Fitting a nanobody to a core-binding domain

The surface this nanobody covers is mostly helical, with nonpolar and aromatic side chains set among charged ones and loops along its edges. It belongs to a core-binding (CB) domain-containing protein from Bacillales. Structures and outcomes here are all computed, so every statement about binding is a prediction from a modeled interface.

The target: MKQKEEFISWLNNHTKLSPSTSEKYAGAINTISKELKSYNLIDSSLYYFEDPVIIETYKLKYLSIEEFKVKDSRGNRMYSNALKRYKEYLESK

The starting nanobody: QVQLVESGGGLVQAGGSLRLSCAASRSISSFGAMGWYRQAPGKQRELVADIFRNGSTFYADSVKGRFTIARDNAKNTAYLQMNSLKPEDTAVYYCNALSGGRNGRSLWGQGTQVTVSS

Predicted structure:
């Protein structure tokens, strides 16, 4: 998706993240989208949205599910950090 | 310029019921989802229930079977019926509305306090 590729480019150019970590963050947005969809909490990919404020609401939905909250904690907050960076990317546009 | 106003909060004994209302200043028929969130002191805001424009619903495990969400597009209002209330349900309850589409937005109400005494 064009938005995913733009996000990776933004991460590489505006953060100290390694290219490998940037790819992981961009992939995590897809994973979160699929997981939220399996709970009927979203009807599309998070990559379709352009307003950063909506991303914060979806972060709240994700972290309100115990399974995903635990997964995020065990992953050193990779999923919540990916969402934070995606929101920042949308704010920069 | 849509405003969301919550009402119906208050103090209730454990086992009691409350009905929260979220009135929108404009038609809610265009919102893809409306939902209730809650935040207890020292905790993060969490999703309680969602209802989509097509009528499908989501409930947090902690409230399933006790809470019911509904939307009335004609009255531009979403409701949360809360039965069998427990002290752990004590929180500020916030209404949220999500518009659909690529430029989707998230709107929040100011919150209404729910306090459940043991």
């Amino acid at each position: 998706m064009k938005q995913k590729e733009e996000f990776i480019s933004w991460l590489n150019n505006h953060t100290k993240l390694s290219p490998s970590t940037s790819e992981k963050y961009a992939g995590a947005i897809n994973t979160i989208s699929k997981e939220l969809k399996s709970y009927n909490l979203i009807d599309s990919s998070l990559y379709y949205f352009e307003d950063p404020v909506i991303i914060e609401t979806y972060k709240l939905k994700y972290l309100s599910i115990e399974e995903f909250k635990v997964k995020d904690s065990r992953g050193n907050r990779m999923y919540s950090n990916a969402l934070k960076r995606y929101k920042e990317y949308l704010e920069s546009k | 310029q849509v405003q969301l106003v919550e009402s119906g909060g208050g103090l209730v004994q454990a086992g009691g019921s409350l009905r929260l209302s979220c009135a929108a200043s404009r038609s809610i028929s265009s919102f893809g989802a409306m939902g209730w969130y809650r935040q207890a002191p020292g905790k993060q805001r969490e999703l309680v229930a969602d209802i989509f424009r097509n009528g499908s619903t989501f409930y947090a495990d902690s409230v399933k079977g006790r809470f019911t969400i509904a939307r009335d597009n004609a009255k531009n209002t979403a409701y949360l019926q809360m039965n069998s209330l427990k002290p752990e349900d004590t929180a500020v309850y916030y209404c949220n509305a999500l518009s659909g589409g690529r430029n989707g937005r998230s709107l929040w109400g100011q919150g209404t306090q729910v306090t459940v005494s043991s």

Numbering runs sequentially along each chain, without an antibody scheme. At the outset, the nanobody's CDR2 loop lies over target Tyr39, Asn40 and Leu41 and reaches Lys61 and Ile65. CDR3 covers target Tyr48, Glu50, Ile54, Thr57 and Tyr58, and framework residues Leu47 and Trp108 also make contact. Each step mutates the nanobody and is compared with the best design so far.

What does Asp50Glu do in CDR2? It is predicted to impair binding. Asp50 forms a salt bridge with target Lys61 and rests against Leu41. Glutamate keeps the bridge but loses Leu41, and the nanobody sits differently. The charge is unchanged, so the extra carbon is probably hard to accommodate.

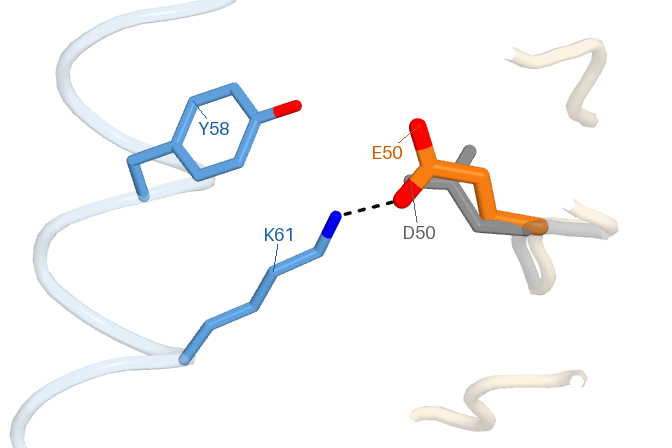
Asp50Glu near target Tyr58 and Lys61, with the old binder overlaid on the new pose, the old side chain gray, the new one orange and target residues blue. Throughout, dashed lines are the polar contacts of just the one model drawn; the text follows the consensus of the predictions, so the two can differ.

How does Phe58Ser + Arg102Tyr + Gly104Pro fare? It comes out far behind in the prediction, with no reliable placement on the target. Phe58 normally lies against target Tyr39, Leu41 and Ile65, while Arg102 forms a salt bridge and a backbone hydrogen bond with Glu50. Serine lacks the ring, tyrosine lacks the charge and proline stiffens CDR3, so any of them could contribute.

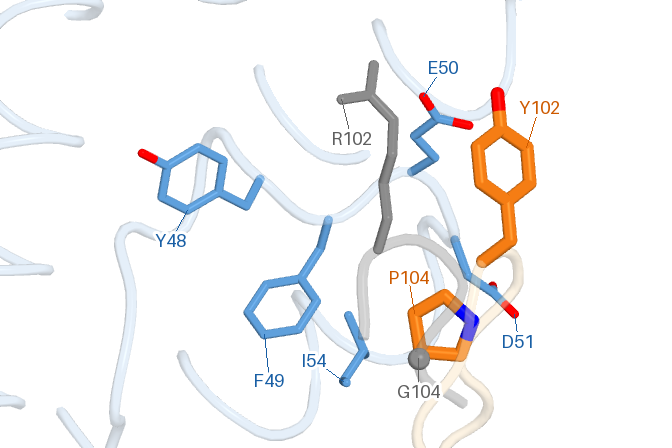
Arg102Tyr and Gly104Pro on the earlier pose, near target Tyr48, Phe49, Glu50, Asp51 and Ile54.

What about Gly32Ser, in CDR1? The predicted effect is positive, and the mutation is carried forward. Neither residue makes lasting contact with the target, but nanobody Tyr37 gains a hydrogen bond to target Lys61. Serine may act indirectly by restricting a flexible backbone.

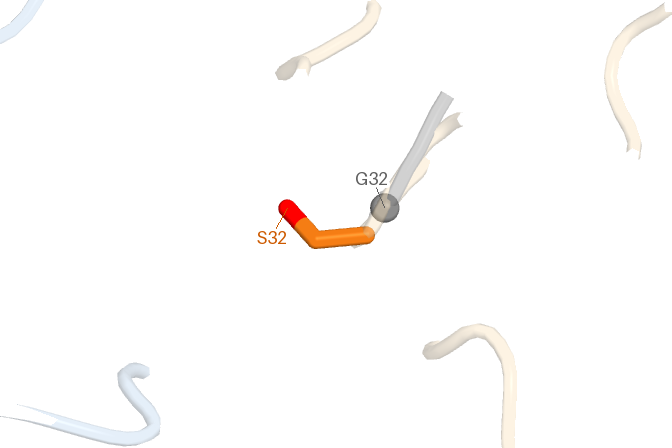
Gly32Ser, with no target residue near enough to draw.

Where does Phe58Met + Asn96Thr + Arg102Lys lead? It is predicted to diminish binding sharply, and the complex cannot be modeled with confidence. Asn96 only grazes target Thr57. Methionine stays nonpolar and lysine stays positive, but they may be poor substitutes for a flat ring beside target Tyr39 and arginine's broad charged tip at Glu50.

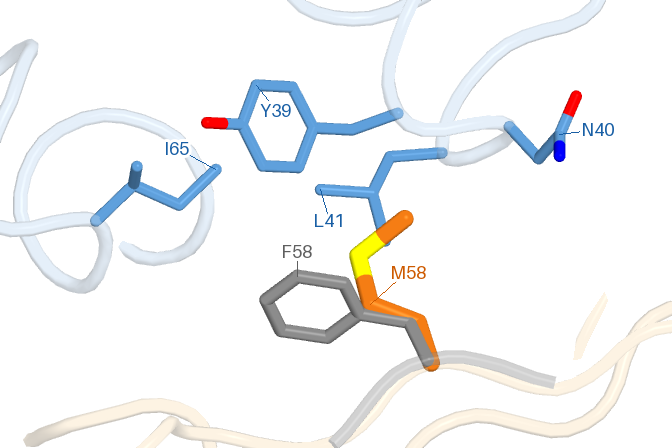
Phe58Met on the earlier pose, near target Tyr39, Asn40, Leu41 and Ile65.

What happens with Ser56Gln + Ser106Trp? The predicted effect is strongly negative, and no dependable pose emerges. Ser56 has no regular partner, whereas Ser106 sits against target Val53 and Ile54 and hydrogen-bonds to Thr57. Tryptophan removes that hydroxyl and may crowd the helix, though it is not tested alone.

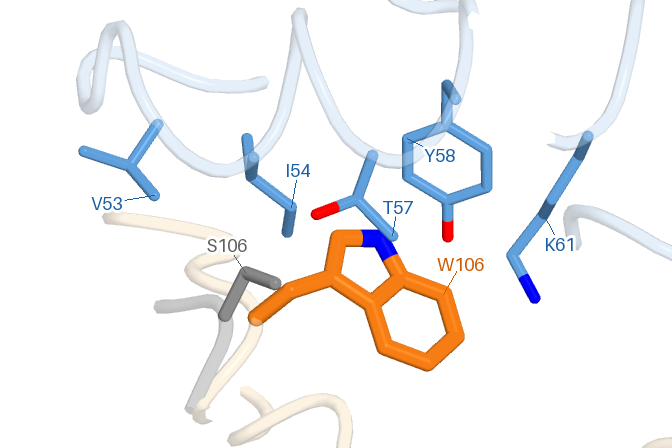
Ser106Trp on the earlier pose, near target Val53, Ile54, Thr57, Tyr58 and Lys61.

And Phe52Trp + Gly101Tyr + Ser106Phe? This variant comes out behind in the prediction and binds in a different modeled position. Trp52 leaves target Asn40, keeps Leu41 and reaches Thr57, Tyr58 and Lys61, while Tyr101 finds Asp43. Phe106 still touches Thr57 but cannot hydrogen-bond to it. The added aromatic contacts apparently do not make up for the disturbed arrangement.

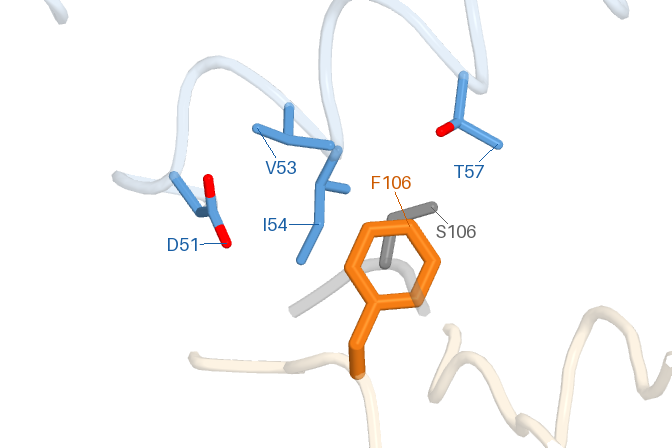
Ser106Phe near target Asp51, Val53, Ile54 and Thr57.

What follows from Leu98Phe + Gly101Asn, both in CDR3? The pair is predicted to impair binding. Phe98 keeps leucine's contacts with target Ile54, Thr57 and Tyr58 and adds Lys61, while position 101 remains peripheral. However, nanobody Leu47 and Asp50 lose target Leu41, and Ser106 loses Ile54. The larger ring may hold its neighbors away from the surface.

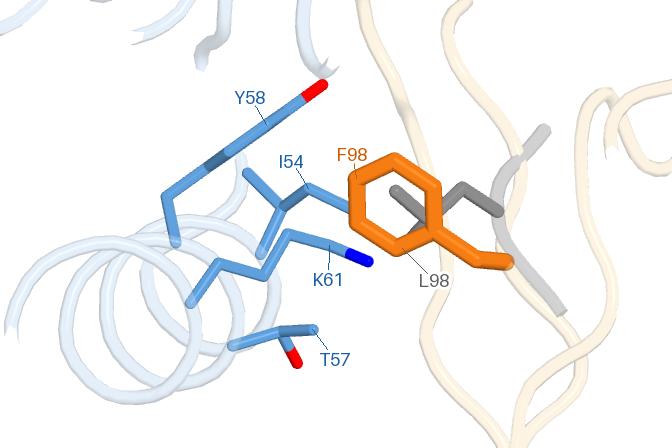
Leu98Phe near target Ile54, Thr57, Tyr58 and Lys61.

How about Asp50Glu + Arg102Gln + Arg105Leu? The prediction puts it far behind. Glu50 again keeps target Lys61 and loses Leu41. Neutral Gln102 touches target Tyr48 but cannot form the salt bridge to Glu50, and Leu105 finds no partner. The nanobody shifts, costing Leu47 its backbone hydrogen bond with target Ser64. Asp50Glu is unfavorable even alone, and the lost bridge plausibly adds to the cost.

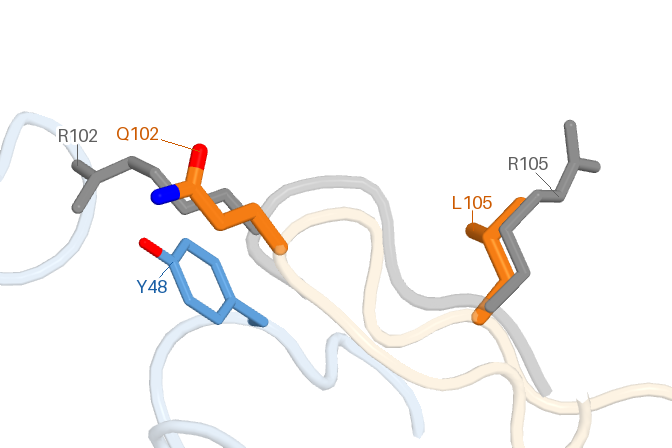
Arg102Gln and Arg105Leu, with target Tyr48 drawn and the old binder overlaid on the new pose.

What does Ser56Tyr + Phe58Lys bring to CDR2? A large negative effect is predicted. Tyr56 reaches target Tyr39, but Lys58 leaves the Tyr39, Leu41 and Ile65 cluster and hydrogen-bonds to the backbone of Ser64. As the pose shifts, nanobody Leu47 loses its contacts with target Leu41, Lys61 and Ser64. A charged side chain seems poorly suited to this largely nonpolar patch.

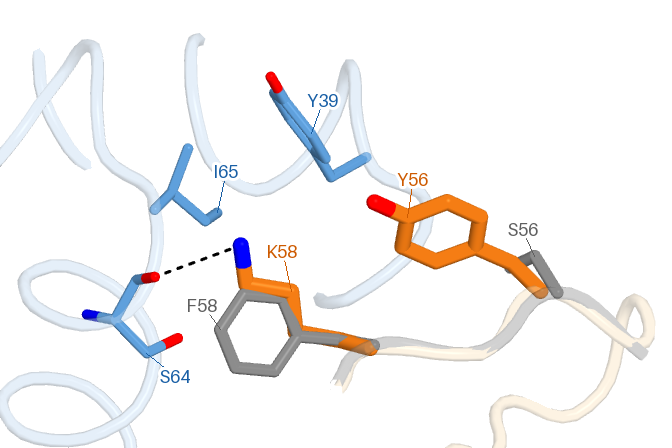
Phe58Lys and Ser56Tyr near target Tyr39, Ser64 and Ile65, with the old binder overlaid on the new pose.

What is the effect of Leu98Ser + Gly104Leu? Binding is predicted to diminish greatly, and the model finds no convincing placement. Serine is probably too small and polar to replace leucine against target Ile54, Thr57 and Tyr58. Gly104 only brushes target Asp51 and Ile54, but the loop may need its flexibility.

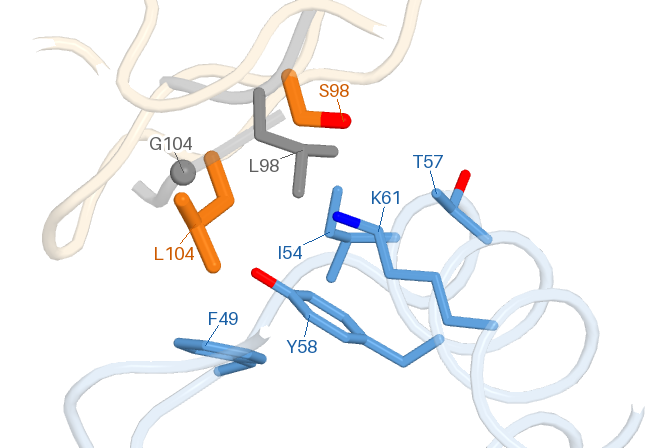
Leu98Ser and Gly104Leu near target Phe49, Ile54, Thr57, Tyr58 and Lys61.

How does Phe58Ser + Ser99Asn compare? It comes out behind in the prediction. Ser58 holds none of the ring's contacts, and Asn99 gives up a faint touch on target Ile54. The nanobody shifts, and Leu47 again loses target Leu41, Lys61 and Ser64. This suggests that Phe58 also helps seat the neighboring framework.

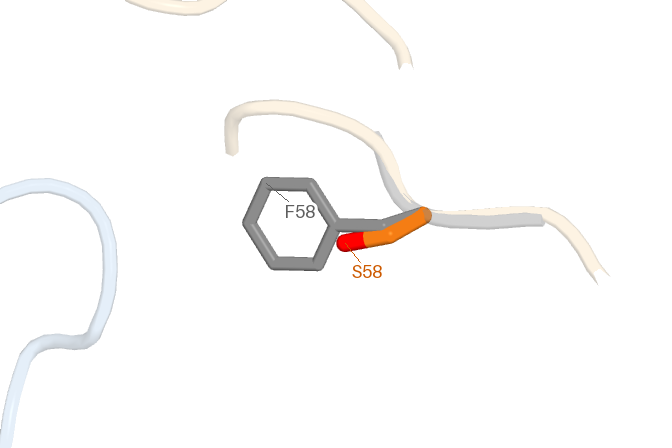
Phe58Ser with the old binder overlaid on the new pose and no target residue near enough to draw.

What comes of Phe52Gln + Ser56Thr + Arg105Ile? The trio is predicted to improve binding and joins Gly32Ser in the best design so far. Gln52 keeps target Asn40 while letting go of Leu41, and Thr56 gains a contact with Asn40. Ile105 stays marginal, and nanobody Tyr37 loses its hydrogen bond to Lys61. Polar side chains may suit the exposed asparagine, but the credit belongs to the group.

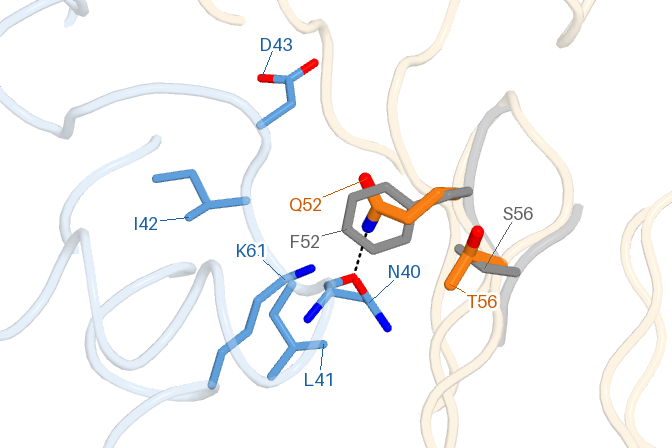
Phe52Gln and Ser56Thr near target Asn40, Leu41, Ile42, Asp43 and Lys61.

What does Gly100Ala do in CDR3? The predicted effect is neutral, and it is not kept. Glycine only skims target Tyr48 and Phe49, and alanine has no consistent contact, so little seems to depend on the added methyl group.

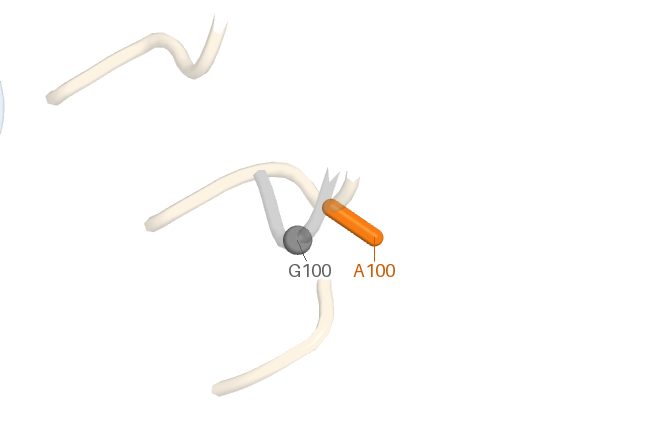
Gly100Ala, with no target residue near enough to draw.

And Phe58His + Gly104Tyr + Ser106Ala? The combination is predicted to impair binding severely. His58 keeps all of phenylalanine's partners, though with a more polar ring, and Tyr104 reaches target Phe49. Ala106 trades the hydrogen bond to target Thr57 for a backbone one to Asp51 and contact with Val53 and Ile54. Nanobody Leu47 loses Leu41, Leu98 loses Ile54, and Arg102 loses its backbone bond to Glu50. These scattered losses may outweigh the gains.

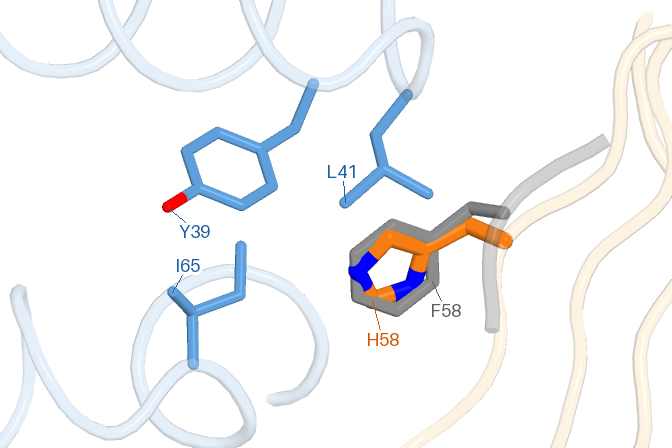
Phe58His near target Tyr39, Leu41 and Ile65.

What happens with Asp50Tyr? Its predicted effect is strongly negative, leaving the nanobody's position uncertain. Tyrosine cannot form the salt bridge to target Lys61 and brings a large ring next to Leu41. Taken with Asp50Glu, this suggests that both charge and short reach matter here.

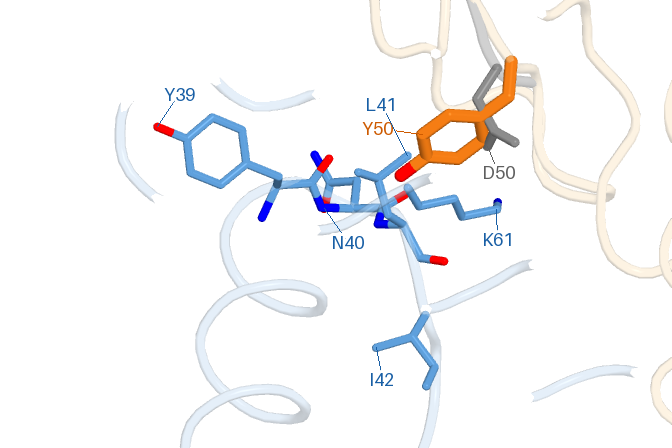
Asp50Tyr on the earlier pose, near target Tyr39, Asn40, Leu41, Ile42 and Lys61.

How does Ser29Phe + Gly101Ser turn out? It is predicted to boost binding, and both mutations are kept. Neither Phe29 in CDR1 nor Ser101 in CDR3 holds a contact with the target. Gln52 no longer presses against target Asn40, though it hydrogen-bonds to that residue's backbone, and Arg102 loses Tyr48. The contacts do not clearly explain the gain.

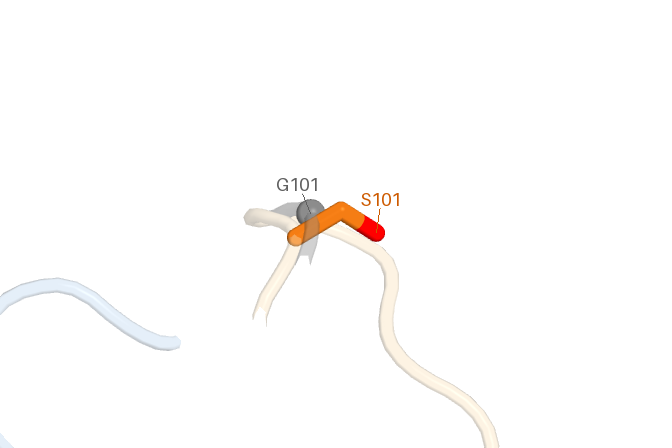
Gly101Ser, with no target residue near enough to draw.

The best design overall carries Ser29Phe + Gly32Ser + Phe52Gln + Ser56Thr + Gly101Ser + Arg105Ile. It comes out far ahead of the start in the prediction, with a confidently modeled interface.

Its sequence: QVQLVESGGGLVQAGGSLRLSCAASRSIFSFSAMGWYRQAPGKQRELVADIQRNGTTFYADSVKGRFTIARDNAKNTAYLQMNSLKPEDTAVYYCNALSGSRNGISLWGQGTQVTVSS

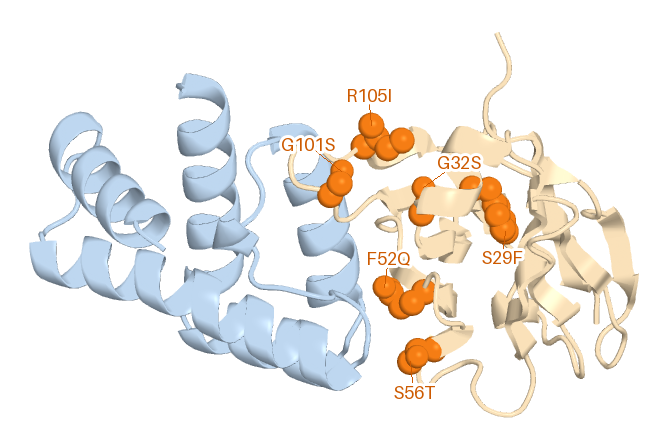
The final complex, with the target pale blue, the nanobody pale orange and side chains that differ from the start as orange spheres.

So what does this target want from a binder? The predictions favor a short acidic side chain at nanobody position 50, facing target Lys61, which is the best isolated lesson. From combined mutations, they also favor phenylalanine at 58 against Tyr39, Leu41 and Ile65, leucine at 98 against Ile54, Thr57 and Tyr58, arginine at 102 for Glu50, and a small hydroxyl at 106 for Thr57. Framework Leu47 and Trp108, never mutated, complete the interface, with Trp108 on target Leu60.

The predicted gains come around the edges, from glutamine and threonine near target Asn40 and from loop positions with little direct contact. The predictions argue against adding bulk at nanobody positions 50, 98 and 106, replacing Phe58, Arg102 or Gly104, and pulling Leu47 away from the target.